# Recognition of an Acyl Carrier Protein by a Nanobody: A Case Study in Residue Choice

The target is an acyl carrier protein from *Streptomyces*, possibly one domain of a larger protein. Proteins of this family carry growing acyl chains between enzymes.

Target, acyl carrier protein: MQSVVDLIQLANLRLGTELTAHDAERELAEVPCWDSVHLLRLVGLLEAELGRPVPVAEVLEARTLDEIWTAASGAVSNASASRAASDTAVSGAASDTAVSAAVPA

The binder is a nanobody, a single antibody domain that reads its target mainly through three loops, CDR1, CDR2 and CDR3.

Starting nanobody: QVQLQESGGGLVQAGGSLRLSCAASGNISSNTVMGWYRQAPGKEREFVAGIAGELTVYADSVKGRFTISRDNAKNTVYLQMNSLKPEDTAVYYCAAIEVFRGLSYWGQGTQVTVSS

Predicted complex (target, then binder):
Amino acid sequence: MQSVVDLIQLANLRLGTELTAHDAERELAEVPCWDSVHLLRLVGLLEAELGRPVPVAEVLEARTLDEIWTAASGAVSNASASRAASDTAVSGAASDTAVSAAVPA
Amino acid sequence: QVQLQESGGGLVQAGGSLRLSCAASGNISSNTVMGWYRQAPGKEREFVAGIAGELTVYADSVKGRFTISRDNAKNTVYLQMNSLKPEDTAVYYCAAIEVFRGLSYWGQGTQVTVSS
Repeated sequence: MQSVVDLIQLANLRLGTELTAHDAERELAEVPCWDSVHLLRLVGLLEAELGRPVPVAEVLEARTLDEIWTAASGAVSNASASRAASDTAVSGAASDTAVSAAVPA
Repeated sequence: QVQLQESGGGLVQAGGSLRLSCAASGNISSNTVMGWYRQAPGKEREFVAGIAGELTVYADSVKGRFTISRDNAKNTVYLQMNSLKPEDTAVYYCAAIEVFRGLSYWGQGTQVTVSS
């Protein structure tokens, strides 16, 4: 598994999704077949395929397939950095959920 | 507007067990992962366990020792912690993560202290 395209192929094969490479940076909130159960199934498939634990906290914060791939592969993508900068400007109160600096009020 | 309240923390000897509870007020959507995170002093908050539908996921450090479950009738999520170790000492937070939307809800935390 070398790229988000391979992740997309895995999801299509094992989860029955109909995604293309164009969906890699698409907001998953806008993809009607994706929900929390699909996300957790994908985590299990990635751990099996990669032969190692997946950083679940980062995966749960992801909004796109590219961000899921970046978290699972251990690389930081430019898309994730760009979206994080946007989140800081737009949704600082929700500031990516898992860190104590994002204390919900 | 989900509010989460943890309970069940405390002091326990290594090898012991605790059961944490997280009572939720409000409706939890089907797009939500309910989970437990923990933060030890001087460390970043880390994922412990999550549940969505009938699926569960665990951090590698707790797999086989901790079990997440829920009771939908009581709107409550549990974390059964067995074979506790001093490194499990942390504040444990319940979280409701709305996947893909950048939204999450958190409890105030409950202290778990494991003495050797």

Residues are numbered sequentially along each chain as shown, not by an antibody scheme. All structures and outcomes here are computed, not measured: they rest on a model's own estimate of how well the two proteins fit together.

The target site is a mostly nonpolar helical surface built from Leu28, Ala29, Val37, Leu39, Leu40, Val56, Ala57 and Leu60. Around it lie polar and charged residues, including Asp35, Ser36, Arg41, Glu47, Glu61 and Arg63. In the starting model, the binder's CDR3 residue Phe100 covered Leu28, Ala29, Trp34, Asp35 and Leu39. Val33 of CDR1 and framework Phe47 met Leu60, while Ala52, Leu55 and Val57 of CDR2 lay along Leu40 and its neighbors.

1. The first variant carried valine 33 to leucine, in CDR1. It was inferior by the score, and the working design kept valine. Val33 had touched the target's Leu60; Leu33 touched both Leu60 and Leu40. The longer side chain thus gained a nonpolar neighbor without a predicted benefit, and the contacts do not show why.

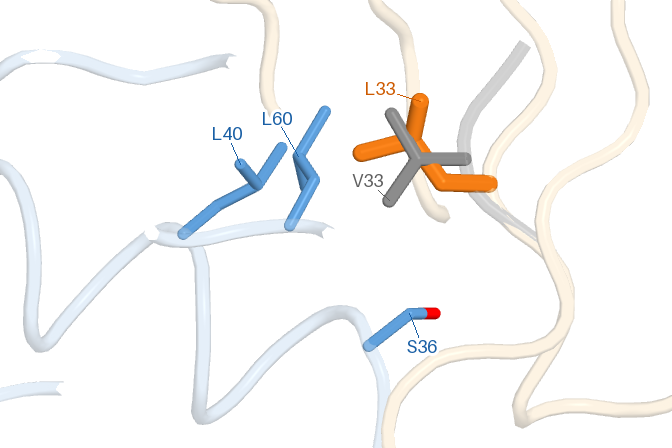
Valine 33 to leucine, with the old side chain in gray, the new one in orange and target residues Ser36, Leu40 and Leu60 in blue. Throughout, dashed lines are the polar contacts of just the one model drawn; only those that persist from model to model count as bonds in the text.

2. Next came phenylalanine 100 to proline, in CDR3. By the score this variant was inferior to the working design, which stayed unchanged. Phe100 had covered five target residues; Pro100 kept only Leu28 and Ala29. The neighboring Arg101 also lost its contact with Ala29, though Val99 gained Leu60. A likely reason is size: proline is much smaller than phenylalanine and left Trp34, Asp35 and Leu39 without their partner.

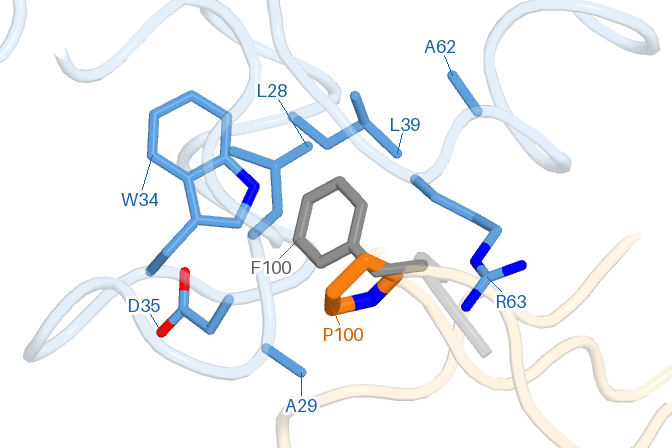
Phenylalanine 100 to proline, beside target residues Leu28, Ala29, Trp34, Asp35, Leu39, Ala62 and Arg63.

3. Three mutations were combined here: asparagine 31 to aspartate in CDR1, and isoleucine 97 to aspartate and arginine 101 to histidine in CDR3. The variant was far inferior by the score and was set aside. Asn31 had rested against the target's Asp35, Ile97 had only grazed Leu60, and Arg101 had touched Ala29. The model could no longer place the binder reliably, so no new contacts can be read. Aspartate at 31 would bring a negative charge toward Asp35, which may have contributed, but the three effects cannot be separated.

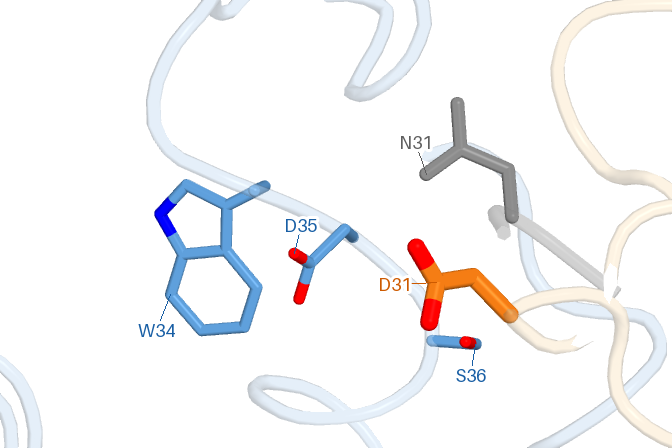
Asparagine 31 to aspartate, with the variant laid onto the earlier design's pose near target residues Trp34, Asp35 and Ser36.

4. This variant paired phenylalanine 100 to proline with arginine 101 to glycine. It proved inferior by the score, leaving the working design as it was. Pro100 again touched only Leu28 and Ala29. Gly101 gave up the arginine's contact with Ala29 but formed a backbone-to-backbone hydrogen bond with the target's Ala62, and the binder settled in a somewhat different position. The new bond apparently did not make up for the lost aromatic surface.

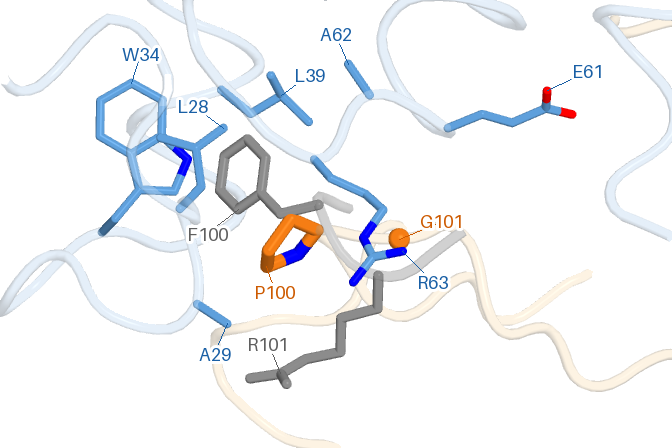
Phenylalanine 100 to proline and arginine 101 to glycine, near target residues Leu28, Ala29, Trp34, Leu39, Glu61, Ala62 and Arg63.

5. Farther along CDR3, leucine 103 to glutamine was joined with serine 104 to asparagine. The score put this variant level with the working design, which was retained. Neither original residue held a steady contact with the target. Gln103 still had none, whereas Asn104 made a hydrogen bond to Glu61. Arg101 meanwhile lost Ala29, so one contact may have been traded for another.

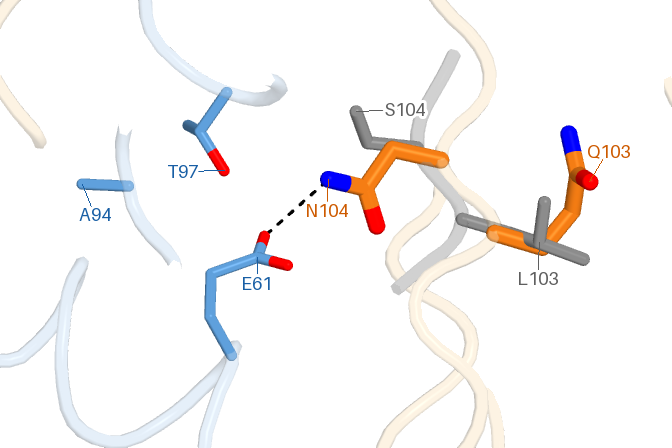
Leucine 103 to glutamine and serine 104 to asparagine, with target residues Glu61, Ala94 and Thr97.

6. Serine 104 to lysine was then tested alone. The result was again level by the score, and serine stayed in the working design. Where Ser104 had no steady partner, Lys104 formed a salt bridge with the target's Glu61, a sound match of opposite charges. At the same time Val33 lost its contact with Leu60, which may have offset the gain.

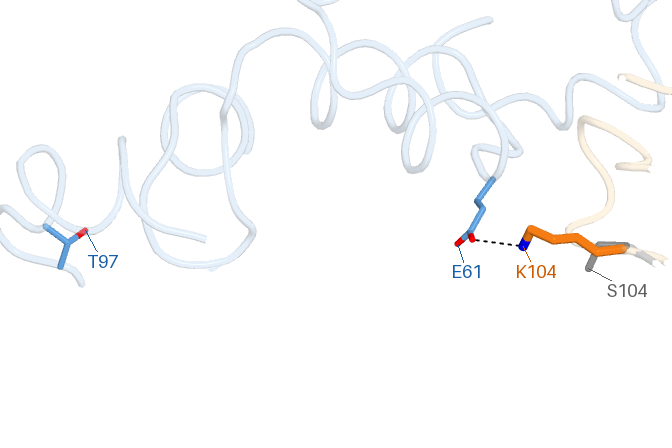
Serine 104 to lysine, with target residues Glu61 and Thr97.

7. In CDR2, valine 57 was changed to phenylalanine. This variant was inferior by the score and was not adopted. Val57 had sat against Leu40 and Val56 of the target. Phe57 kept Leu40 but lost Val56, reaching Val43, Gly44 and Glu47 instead. The binder shifted, Asn31 gained a hydrogen bond to the backbone of Ser36, and Arg101 lost Ala29. The larger ring was probably too bulky for the original fit.

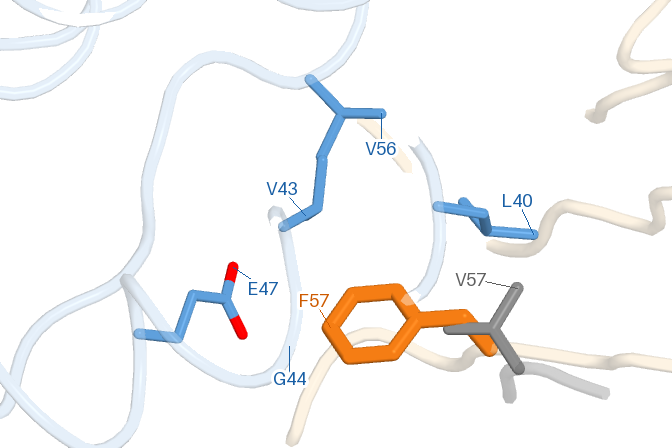
Valine 57 to phenylalanine, near target residues Leu40, Val43, Gly44, Glu47 and Val56.

8. The next variant combined glycine 53 to aspartate in CDR2 with valine 99 to isoleucine in CDR3. It was far inferior by the score, so neither mutation was kept. Position 53 grazed the target's Val37 before and after. Ile99 held Val99's contacts with Ser36 and Leu39 and added Asp35, while Phe100 lost Asp35. Such small changes do not account for so large a drop, and the two mutations were not tested apart.

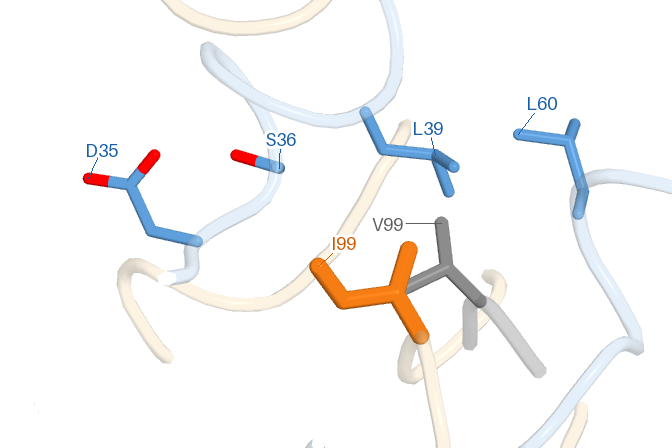
Valine 99 to isoleucine, near target residues Asp35, Ser36, Leu39 and Leu60.

9. Threonine 32 to tyrosine, valine 99 to threonine and phenylalanine 100 to proline were introduced together. By the score the variant fell far below the working design, which did not change. Tyr32 gained a hydrogen bond from its backbone to Ser36, where Thr32 had only grazed that residue. Thr99 kept Leu39 but lost Ser36, and Pro100 kept Leu28, Ala29 and Trp34 but lost Asp35 and Leu39. The binder moved, and Asn31 left Asp35. Reduced nonpolar cover in CDR3 is a plausible cause, though the blame cannot be divided.

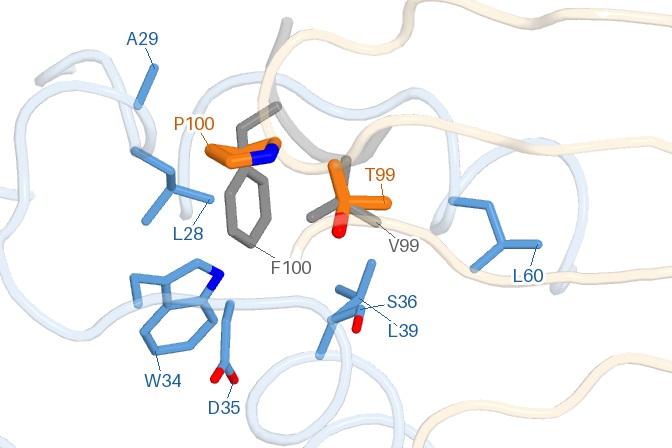
Valine 99 to threonine and phenylalanine 100 to proline, near target residues Leu28, Ala29, Trp34, Asp35, Ser36, Leu39 and Leu60.

10. Here phenylalanine 100 to tyrosine accompanied leucine 103 to glutamine. The variant was inferior by the score, and the working design stood. Tyr100 preserved all five of Phe100's contacts, and its side chain added a hydrogen bond to the backbone of Asp35. Gln103, like Leu103, had no steady contact, and Arg101 lost Ala29. The contacts alone do not explain why the added bond brought no predicted gain.

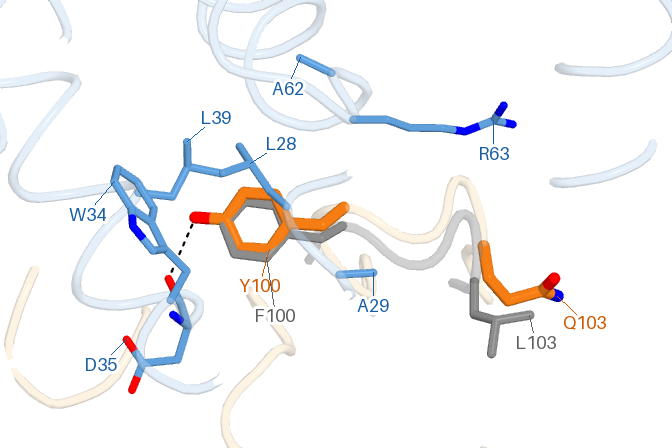
Phenylalanine 100 to tyrosine and leucine 103 to glutamine, near target residues Leu28, Ala29, Trp34, Asp35, Leu39, Ala62 and Arg63.

11. Phenylalanine 100 to tyrosine appeared again, now with asparagine 31 to phenylalanine. This variant was superior by the score and became the working design, carrying both mutations forward. Phe31 lay against the target's Asp35, as Asn31 had. Tyr100 held Leu28, Ala29, Trp34 and Leu39 but not Asp35. A larger, aromatic residue at 31 may have covered the site's edge better, yet neither mutation was tested by itself.

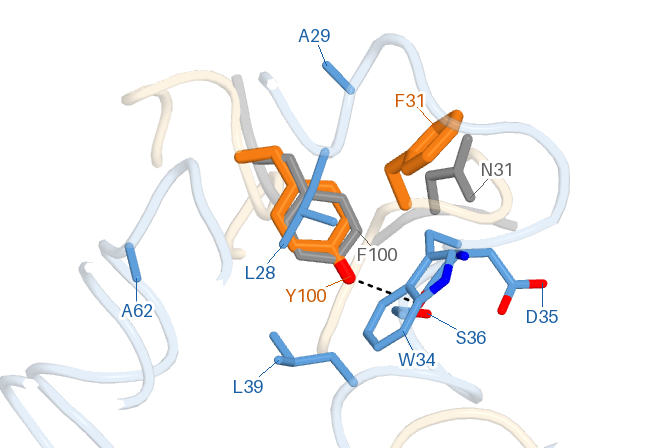
Asparagine 31 to phenylalanine and phenylalanine 100 to tyrosine, near target residues Leu28, Ala29, Trp34, Asp35, Ser36, Leu39 and Ala62.

12. From this new base, threonine 32 to serine, valine 33 to threonine and tyrosine 100 to tryptophan were made together. The variant was far inferior by the score and was dropped. Before, Thr32 had made a backbone hydrogen bond to Ser36, Val33 had touched Leu60, and Tyr100 had covered four target residues. Afterward the binder had no dependable placement. Polar threonine is a poorer match than valine for Leu60, which may be part of the cause.

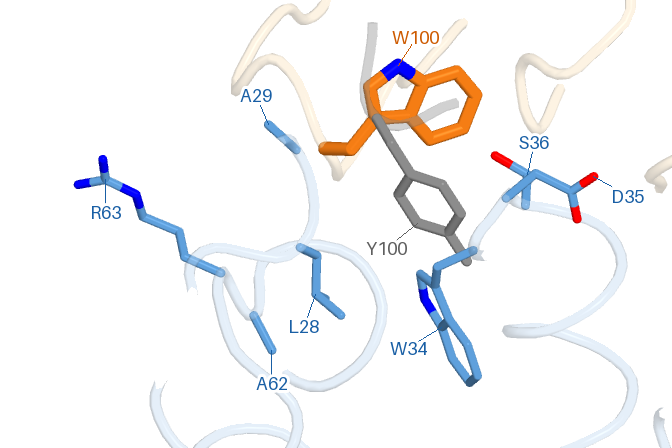
Tyrosine 100 to tryptophan, near target residues Leu28, Ala29, Trp34, Asp35, Ser36, Ala62 and Arg63.

13. Alanine 52 to tyrosine and leucine 55 to tryptophan, both in CDR2, were joined by arginine 101 to lysine. The outcome was far inferior by the score, and the working design was unaltered. Ala52 had nestled against Ser36, Val37 and Leu40; Leu55 had covered Val37, Leu40 and Arg41; Arg101 had made a backbone hydrogen bond to the target's Arg63. None of these could be traced reliably in the variant. Two much bulkier side chains in CDR2 may simply not have fitted.

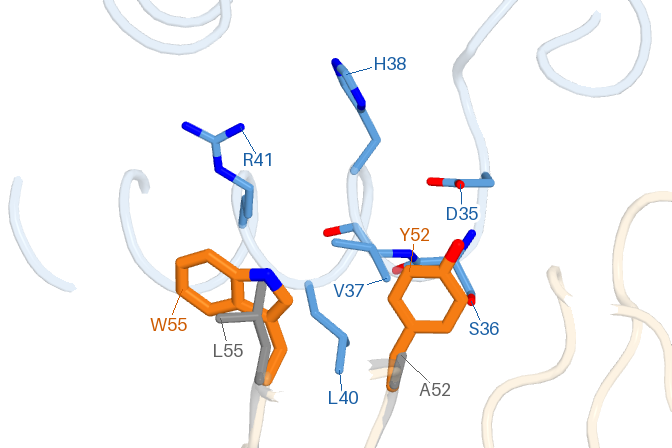
Alanine 52 to tyrosine and leucine 55 to tryptophan, with the variant laid onto the earlier design's pose near target residues Asp35, Ser36, Val37, His38, Leu40 and Arg41.

14. This variant held phenylalanine 31 to serine, tyrosine 100 to asparagine and arginine 101 to glutamine. It was far inferior by the score, and none of the three was kept. Ser31 only grazed Asp35 and Ser36, Asn100 retained just Ala29 of Tyr100's four contacts, and Gln101 lost the backbone hydrogen bond to Arg63. The binder shifted, and Ala52 left Val37. Replacing two aromatic rings with small polar groups probably stripped cover from the nonpolar surface.

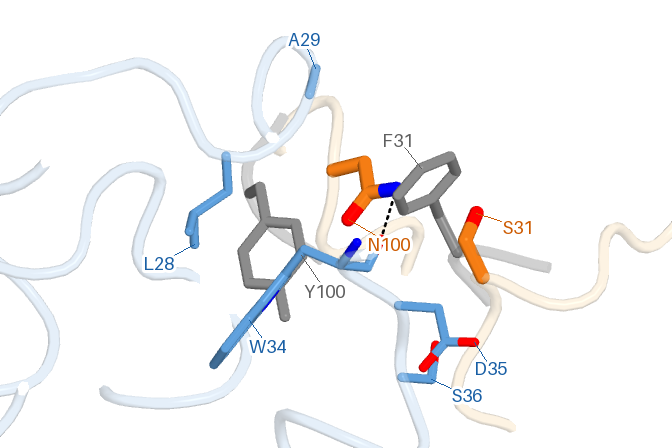
Phenylalanine 31 to serine and tyrosine 100 to asparagine, with the old binder laid onto the new pose near target residues Leu28, Ala29, Trp34, Asp35 and Ser36.

15. Leucine 55 to tyrosine was paired with arginine 101 to glycine. The variant came out level by the score and did not replace the working design. Tyr55 kept Leu55's contacts with Val37, Leu40 and Arg41. Gly101 lost the backbone hydrogen bond to Arg63, Tyr100 gained Asp35, and Val33 lost Leu60. These gains and losses may have roughly balanced.

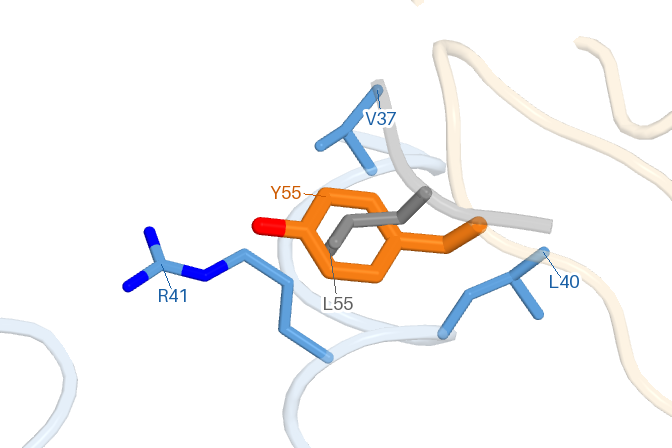
Leucine 55 to tyrosine, near target residues Val37, Leu40 and Arg41.

16. Leucine 55 to tyrosine was next combined with tyrosine 100 to proline. The variant was inferior by the score, so the working design held its place. Tyr55 again matched Leu55's contacts, while Pro100 kept Leu28 and Ala29 but lost Trp34 and Leu39. The binder shifted, and Val99 gained Leu60. The smaller residue at 100 may have cost more cover than Val99 restored.

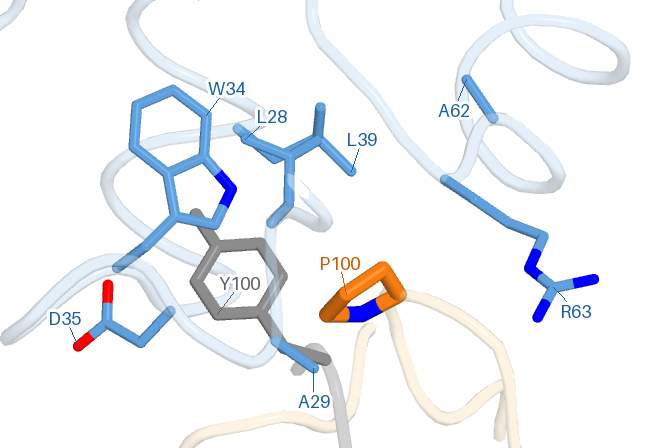
Tyrosine 100 to proline, near target residues Leu28, Ala29, Trp34, Asp35, Leu39, Ala62 and Arg63.

17. The same two mutations, leucine 55 to tyrosine and tyrosine 100 to proline, were then joined by serine 104 to lysine. This variant was superior by the score and became the working design with all three. Tyr55 and Pro100 made the same contacts as in the preceding variant, and Lys104 added a salt bridge with Glu61. Val33 exchanged Leu60 for Leu40. Because lysine was the only difference from the preceding variant, it made the difference in this setting, probably through its charge.

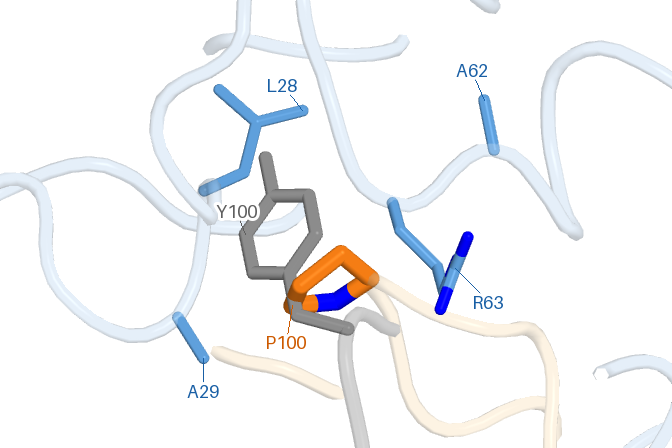
Tyrosine 100 to proline, with the old binder laid onto the new pose near target residues Leu28, Ala29, Ala62 and Arg63.

18. Arginine 101 to glycine was now tried alone on the updated design. The variant was superior by the score and became the working design. Arg101 had placed its positive charge close to the target's Arg63, which carries the same charge. Gly101 removed that clash of charges and formed a backbone-to-backbone hydrogen bond with Ala62. Relief from repulsion, together with the new bond, is a reasonable explanation.

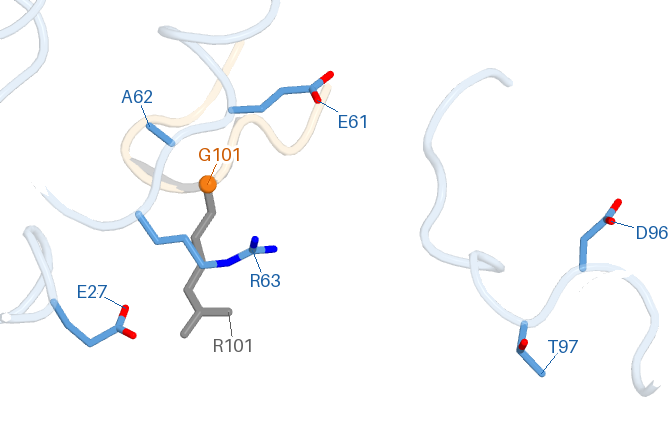
Arginine 101 to glycine, near target residues Glu27, Glu61, Ala62, Arg63, Asp96 and Thr97.

This last variant was the best overall, far superior to the starting nanobody by the score, with a confidently predicted interface. It differed from the start by Phe31, Tyr55, Pro100, Gly101 and Lys104.

Final nanobody: QVQLQESGGGLVQAGGSLRLSCAASGNISSFTVMGWYRQAPGKEREFVAGIAGEYTVYADSVKGRFTISRDNAKNTVYLQMNSLKPEDTAVYYCAAIEVPGGLKYWGQGTQVTVSS

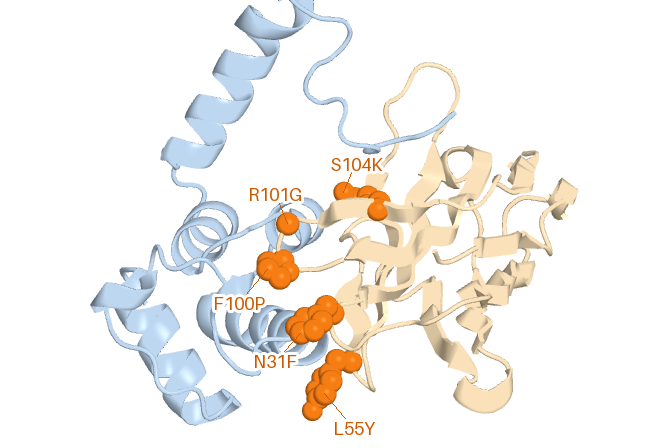
The whole final complex, with the target in pale blue, the binder in pale orange and the side chains that differ from the start as orange spheres.

**What this target wants from a binder**

The predictions favored a compact nonpolar core with well-matched charges at its rim. In the core, Val33, Ala52, Val57 and Val99 of the binder met Ser36, Val37, Leu39, Leu40, Val43, Val56 and Leu60 of the target, with Phe47 covering Val56, Ala57 and Leu60. These positions called for nonpolar side chains of modest size, apart from the aromatic Phe47. Leucine at 33 and phenylalanine at 57 each lowered the score alone. Changes at 52 and 99 also fared badly, but only in combinations.

At the edges, phenylalanine at 31 suited the neighborhood of Asp35, and tyrosine at 55 served beside Val37, Leu40 and Arg41, though neither was isolated. Aspartate at 31 is best avoided, since it faces a like charge. Lysine at 104 suited Glu61: it was neutral in the starting design but decisive beside Tyr55 and Pro100. In the final model, the binder's unchanged Lys63 likewise paired with Glu47.

Positions 100 and 101 depended most on their surroundings. Proline at 100 was inferior in the starting design and succeeded only in company with Lys104 and Tyr55. Glycine at 101 brought a clear predicted gain only after those changes, where it took a positive charge away from Arg63. The predictions therefore favor retesting such residues whenever their neighbors change, and avoiding bulky additions to CDR2, polar replacements in the core and like charges at the rim.